# Fitting a minibinder to an HTH cro/C1-type protein

The binder covers a mostly helical surface where hydrophobic side chains lie beside polar and positively charged ones. The target is an HTH cro/C1-type domain-containing protein from Cytophagales, possibly just one domain of it.

Target sequence: MLTAVPPVKRKLIDIVRTYQGLLKRVDGYLKQDLEHPEIAAYLGLSLTNYYTKRRGERRFSYQDVRLLLERFGTKEELAHYWEFIEVRDKVYNCLQDSHVPLVQYRRLLNLQHYRDLARRRDHPDTWRVEDLELVGQFMESIAYCID

Starting binder, 94 residues: SKKLKFYIGRALFLIWGLAVNSPNAEEIKERLKKLSEFASEKIEKGLTEENLKAFREAMDNLLKELEPYFGEEVKEVRKELDEIFKKMEKEIKK

In silico complex, binder last:
Amino acid sequence: MLTAVPPVKRKLIDIVRTYQGLLKRVDGYLKQDLEHPEIAAYLGLSLTNYYTKRRGERRFSYQDVRLLLERFGTKEELAHYWEFIEVRDKVYNCLQDSHVPLVQYRRLLNLQHYRDLARRRDHPDTWRVEDLELVGQFMESIAYCID
Amino acid sequence: SKKLKFYIGRALFLIWGLAVNSPNAEEIKERLKKLSEFASEKIEKGLTEENLKAFREAMDNLLKELEPYFGEEVKEVRKELDEIFKKMEKEIKK
């Protein structure tokens, strides 16, 4: 049965926007006077990679964000993180079950390089938040399968 | 049936993928939403071959509007739609 995003709780776009807010909260937590080499080690990152991410030159991974929220965030913030991860995975699984070809990923995500497209198809942790927003808009508007 | 809803969704998804980068994206998205609602109603009542033909015609009209912007990709999407509609025709005959 083709089902909509679970409408009882929250719309997908609101979950995405809440997660975007968590990213800003994480940035705020990291601007405090902290032992940065300790934080880098906690995340399993080299100090160089940690500062690259802190400067915004690379994104913190979903695992990085989880660990930072576990250490600095509230229980409510962590619950919103997991709510987002659940939605991301449901959207990803829907696309996998539909056998969506790479050309459709290119159309939807405006990505040029084959490697970037293949990574999205194969690994949900490579999805940008914007990727989920674009695909999720279709799934909510059309009530397309999120089982 | 479950398969028919899946195939309709796949067909709508193809056009949505072109529409997101078009100058008329929001209008086309709204038309696709209306087609989805129409499709859901017809599947619930029993999708006929005549309904299927009407769906394809509506999608072809949308593709004609997208042709000036995405000519080569529209050709590919038409081929992908042909395959999906063949599968839906088989499903209706069951």

All structures and outcomes here are model predictions, and real binding may differ. Edits always refer to the binder.

## Trial 1

Is K2I+V20K+S36F likely to harm binding? Yes, severely. Binder Val20, in helix 1, grazes target Arg107 and Leu108, while Ser36, in helix 2, meets target Ile142; Lys2 has no steady partner. The variant cannot be placed reliably. Charge near Arg107 or crowding near Ile142 could be responsible.

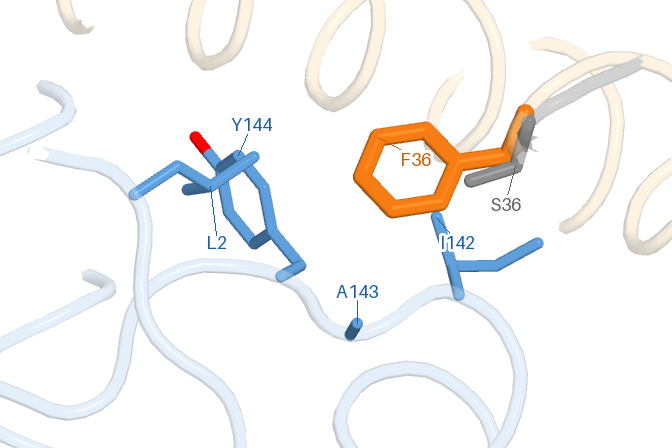
S36F overlaid on the earlier pose near target Ile142 and Tyr144, with the old side chain gray, the new one orange and target residues blue. Only one of the repeated predictions is pictured each time, with dashes for its possible hydrogen bonds; the text goes by what most predictions agree on, which may be fewer bonds.

## Trial 2

How does K2R affect the predicted favourability of binding? It goes down. Neither lysine nor arginine at this tip of helix 1 holds a steady target contact, so the contacts leave the decline unexplained.

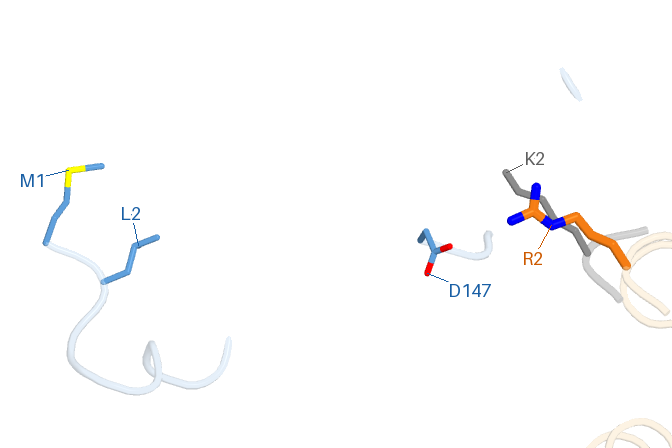
K2R near target Met1, Leu2 and Asp147.

## Trial 3

Is R10Y+V77A predicted to improve on the running best? No, it is a large step backward. Binder Arg10, in helix 1, hydrogen-bonds to the backbone of target Ser98, and Val77, in helix 4, brushes target Arg107. The variant has no dependable pose, and the edits' effects cannot be separated.

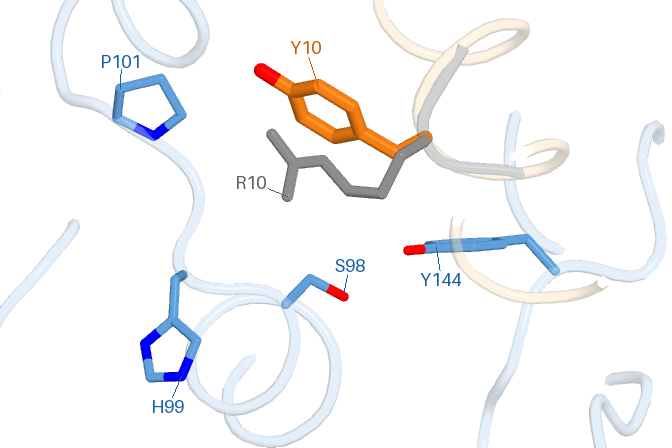
R10Y overlaid on the earlier pose near target Ser98, His99 and Pro101.

## Trial 4

If the running best acquires R10H+L32F, which way would binding move? Sharply downward, most likely, and the pose becomes uncertain. Histidine may be too short for Arg10's bond to target Ser98, or phenylalanine too bulky where binder Leu32, in helix 2, skims target Ile142.

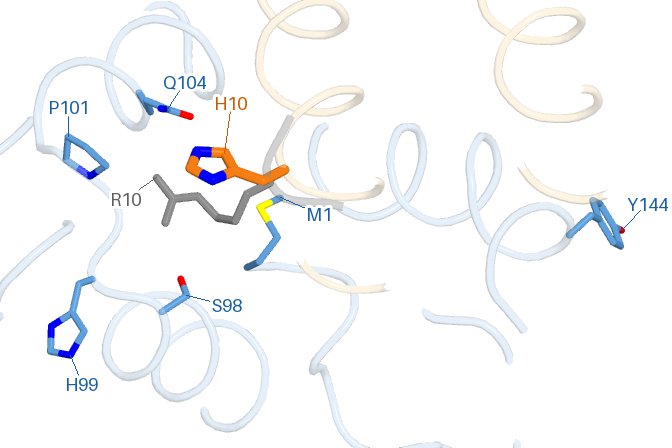
R10H near target Ser98, His99 and Pro101.

## Trial 5

Is F13S+E76S likely to harm binding? Yes, greatly, leaving no reliable pose. Binder Phe13, in helix 1, nestles among target Leu95, Val100, Gln104, Leu108 and Phe138, whereas Glu76, in helix 4, only grazes target Arg107. Serine cannot fill that largely hydrophobic site, making F13S the likelier, though unproven, cause.

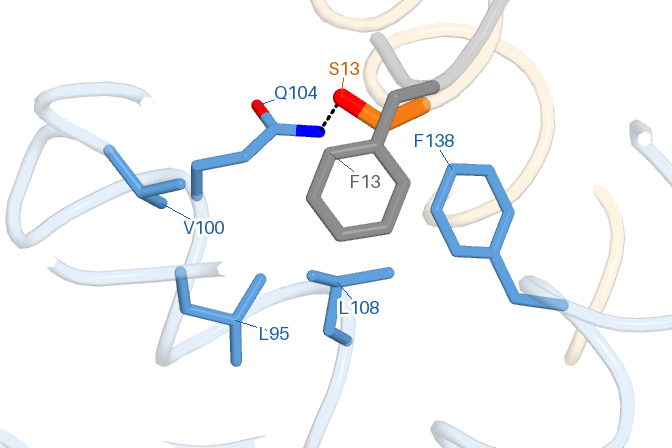
F13S amid target Leu95, Val100, Gln104, Leu108 and Phe138.

## Trial 6

What does G9V+F13Y do to predicted binding? It weakens, and the binder shifts. In helix 1, Val9 reaches target Phe138 and Ile146, but Tyr13 keeps only Leu108 and Phe138 of the former ring's partners. Binder Trp16 also loses target Gln137 and Ser141. The added hydroxyl may suit this greasy site poorly, or valine may displace the helix.

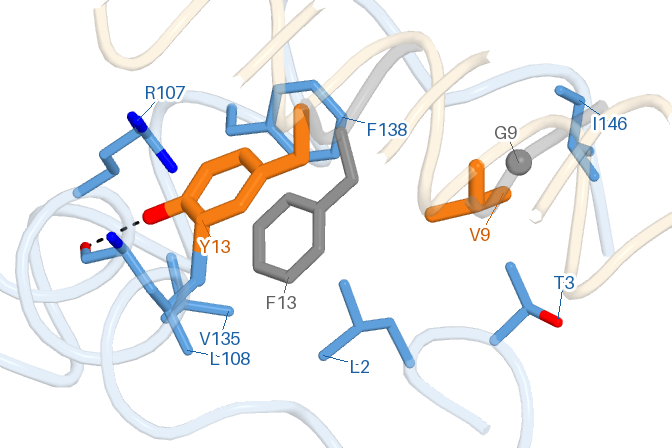
G9V+F13Y near target Leu108, Phe138 and Ile146.

## Trial 7

Is G9T predicted to improve on the running best? Yes, and it is carried forward. Binder Gly9 only skims target Phe138 and Tyr144, whereas threonine rests against Leu2 and Phe138. Binder Lys5 and Ser36 also gain target Ile146, although Phe6 and Trp16 each lose a partner. A small branched side chain plausibly fills space that glycine leaves empty.

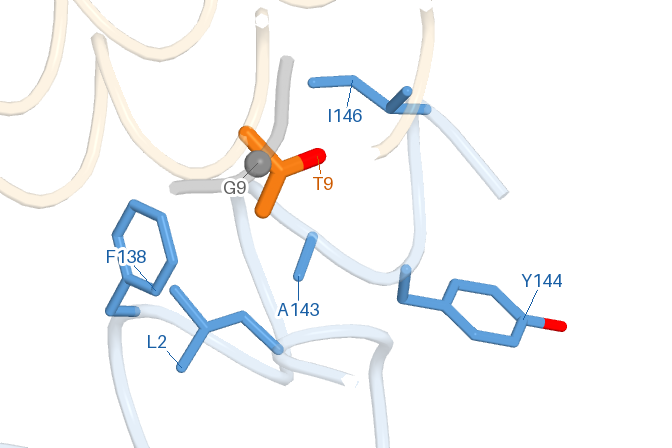
G9T near target Leu2, Phe138 and Tyr144.

## Trial 8

If the running best acquires V20I, where would binding go? Far downward, most likely. Binder Val20 sits against target Leu108, and with isoleucine no trustworthy pose emerges. Such sensitivity to one extra carbon suggests a tight space, consistent with the earlier setback involving lysine here.

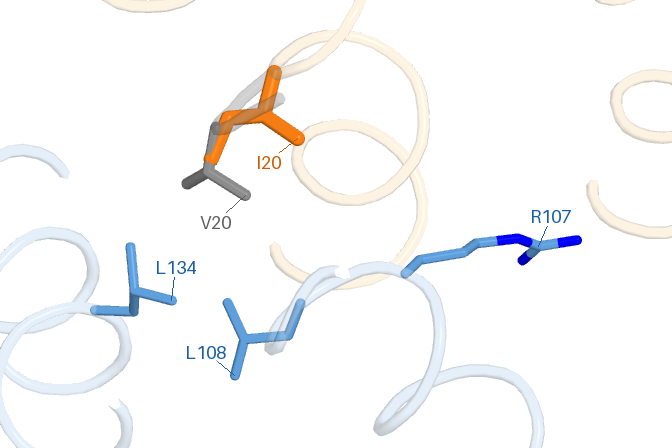
V20I near target Arg107, Leu108 and Leu134.

## Trial 9

Is L14V likely to harm binding? Yes. Binder Leu14, in helix 1, lightly touches target Gln104 and Arg107. Valine meets Gln104 more closely, but neighbouring Phe13 loses its backbone hydrogen bond to that residue. Valine's branching near the backbone may unsettle the helix.

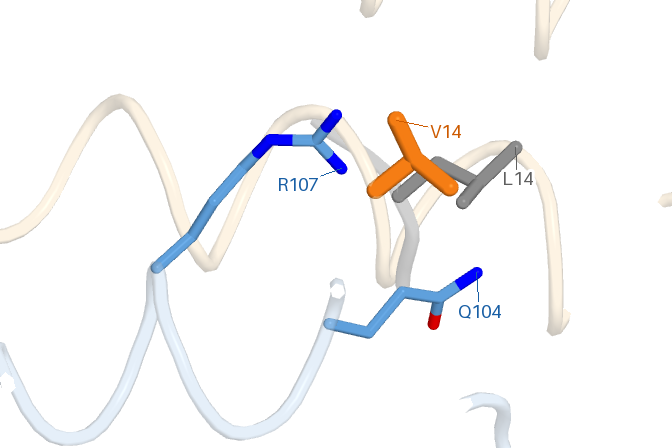
L14V near target Gln104 and Arg107.

## Trial 10

How does L18A+E80D affect predicted binding? It drops steeply. Binder Leu18, in helix 1, leans against target Arg107, which alanine cannot reach. In helix 4, Asp80 preserves Glu80's salt bridge to Arg107, yet hydrogen bonds to target Ser98 and Gln104 disappear elsewhere. Keeping the charge pair appears insufficient when both side chains shorten.

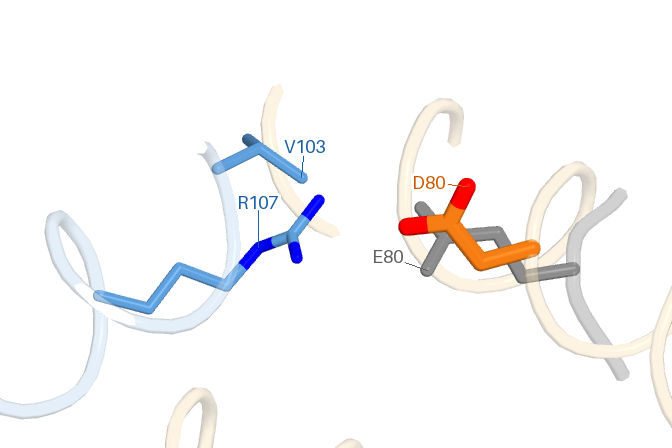
E80D near target Val103 and Arg107.

## Trial 11

Is L12K+E73I expected to improve on the running best? No, it falls far behind, without a credible pose. Binder Leu12, in helix 1, lies against target Phe138 and Ile142, and Glu73, in helix 4, forms salt bridges with target Arg106 and Arg107. The edits put charge on a hydrophobic patch and remove it from a charged one; either could be costly.

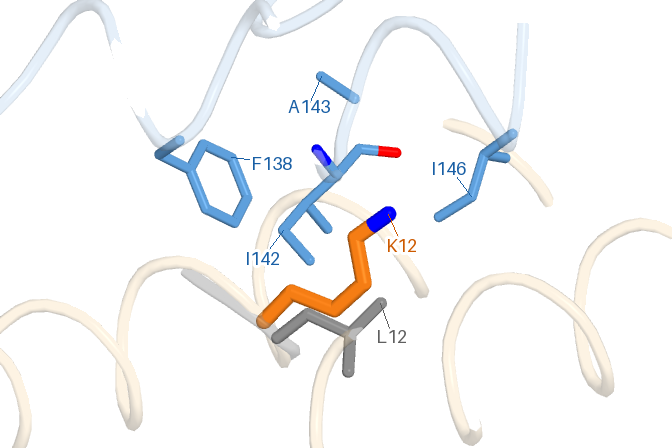
L12K overlaid on the earlier pose near target Phe138 and Ile142.

## Trial 12

With L14Y+S40A+E80S, which way would binding move? Steeply downward, most likely. Binder Tyr14 reaches target Pro101 and Gln104, and position 40, in helix 2, remains peripheral. Ser80 loses the salt bridge to target Arg107, and binder Glu76 loses its own to Arg106. Weaker charge pairing may outweigh the new ring's contacts.

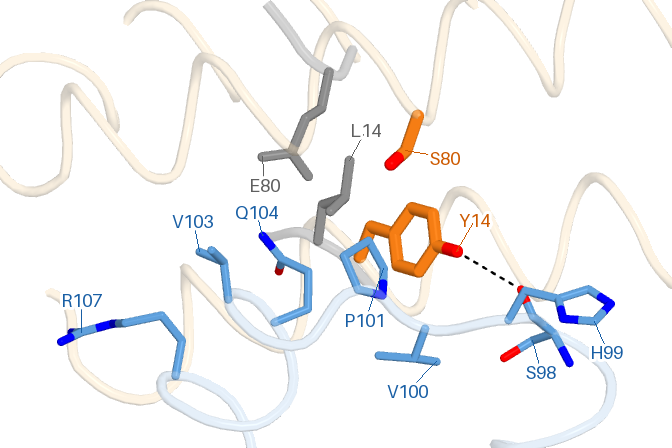
L14Y+E80S near target Pro101, Gln104 and Arg107.

## Trial 13

Is S36N+S40D likely to harm binding? No, it is probably neutral, and the running best stays. Binder position 36 trades target Ile146 for Ile142, while Asp40 gives up serine's faint contact with target Cys145 and Ile146. Gains and losses elsewhere seem to cancel.

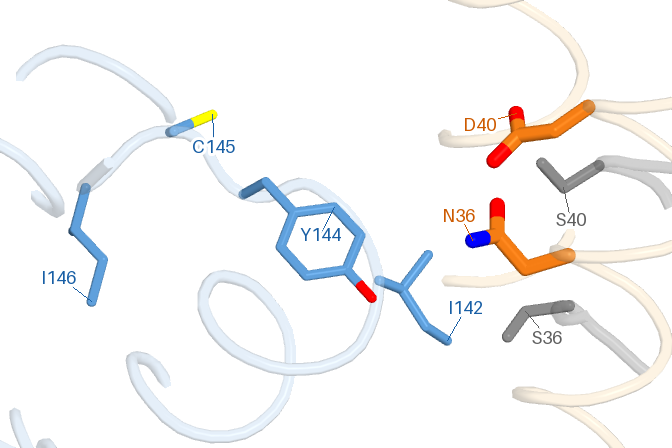
S36N+S40D near target Ile142, Cys145 and Ile146.

## Trial 14

How does R10Y+A25G affect predicted binding? It strengthens, and both edits are kept. Binder Tyr10 exchanges arginine's bond to target Ser98 for contact with Leu2, while Phe6 regains Ser98. Position 25, in helix 2, has no steady partner either way. The ring may help, though neither edit is isolated. Tyrosine is evidently tolerated here, so trial 3 may reflect V77A or the absence of Thr9.

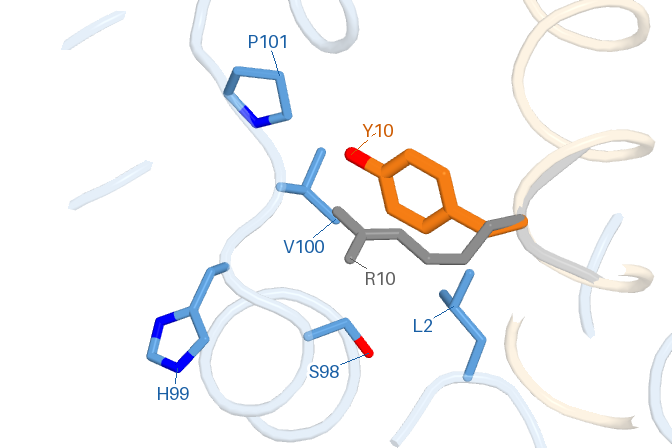
R10Y near target Leu2, Ser98 and Pro101.

## Trial 15

Is F6Y predicted to improve on the running best? No, it is a step backward. Binder Phe6, in helix 1, lies against target Met1 and Ser98, while tyrosine holds no steady contact. Its hydroxyl may be hard to accommodate there.

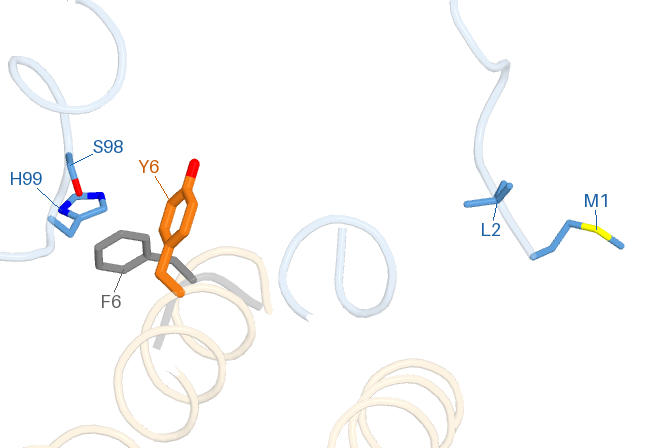
F6Y near target Met1 and Ser98.

## Trial 16

If the running best acquires G17S+K33I+S36N, where would binding go? Upward, most likely, and all three are kept. In helix 1, Ser17 fits against target Arg107 and Leu108, which glycine only skims. In helix 2, Ile33 firms up lysine's faint contact with target Ser141, and Asn36 hydrogen-bonds to the backbone of target Ile142. Binder Tyr10 also gains target Val100 and Pro101. Closer packing and the new bond may both contribute.

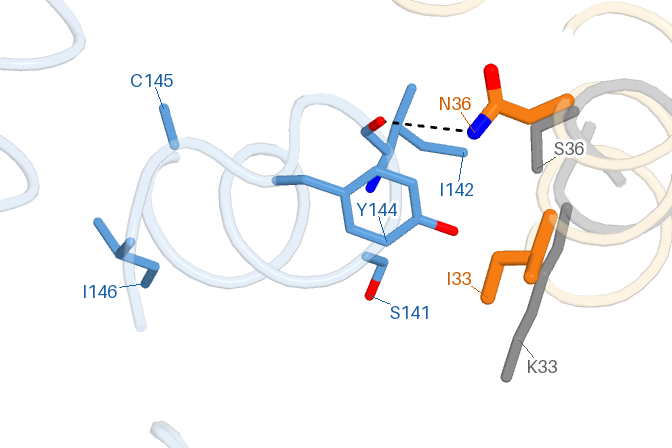
K33I+S36N near target Ser141 and Ile142.

## Trial 17

Is L18F likely to harm binding? Yes. Binder Leu18 now only brushes target Arg107. Phenylalanine presses against it and Ser17 gains a hydrogen bond to it, but binder Glu76 loses its Arg107 salt bridge and Glu80 its bond to target Gln104. The ring may disturb these polar pairings.

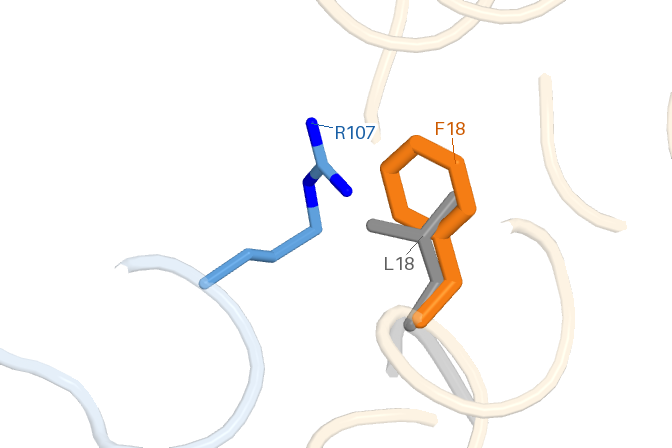
L18F beside target Arg107.

## What this target wants

The overall best comes from trial 16 and carries G9T+R10Y+G17S+A25G+K33I+S36N. It has a confidently modelled interface and is predicted to bind far better than the start.

Final sequence: SKKLKFYITYALFLIWSLAVNSPNGEEIKERLIKLNEFASEKIEKGLTEENLKAFREAMDNLLKELEPYFGEEVKEVRKELDEIFKKMEKEIKK

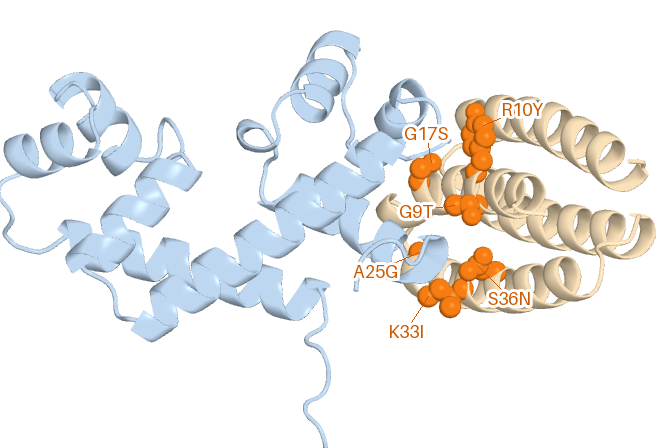
The final complex, with the target pale blue, the binder pale orange and changed side chains as orange spheres.

The predictions favor a hydrophobic core on binder helix 1. Phe13 sits among target Val100, Gln104, Tyr105, Leu108 and Phe138, while Leu12 and Trp16 cover target Ile142. Compact side chains suit the tight spots: Thr9 against target Phe138, Ser17 against Arg107 and Leu108, and Val20 against Leu108 and Leu134. The rings of binder Phe6 and Tyr10 cover the target's His99 to Pro101 loop.

On the flanks, they favor binder Ile33 against target Ser141, Asn36 bonding to the target backbone at Ile142, and acidic Glu76 and Glu80 facing target Arg106 and Arg107.

Single edits argue against arginine at binder position 2, tyrosine at 6, valine at 14, phenylalanine at 18 and especially isoleucine at 20. Combined edits suggest, less firmly, avoiding polar replacements at 12 and 13 and preserving the glutamates of helix 4.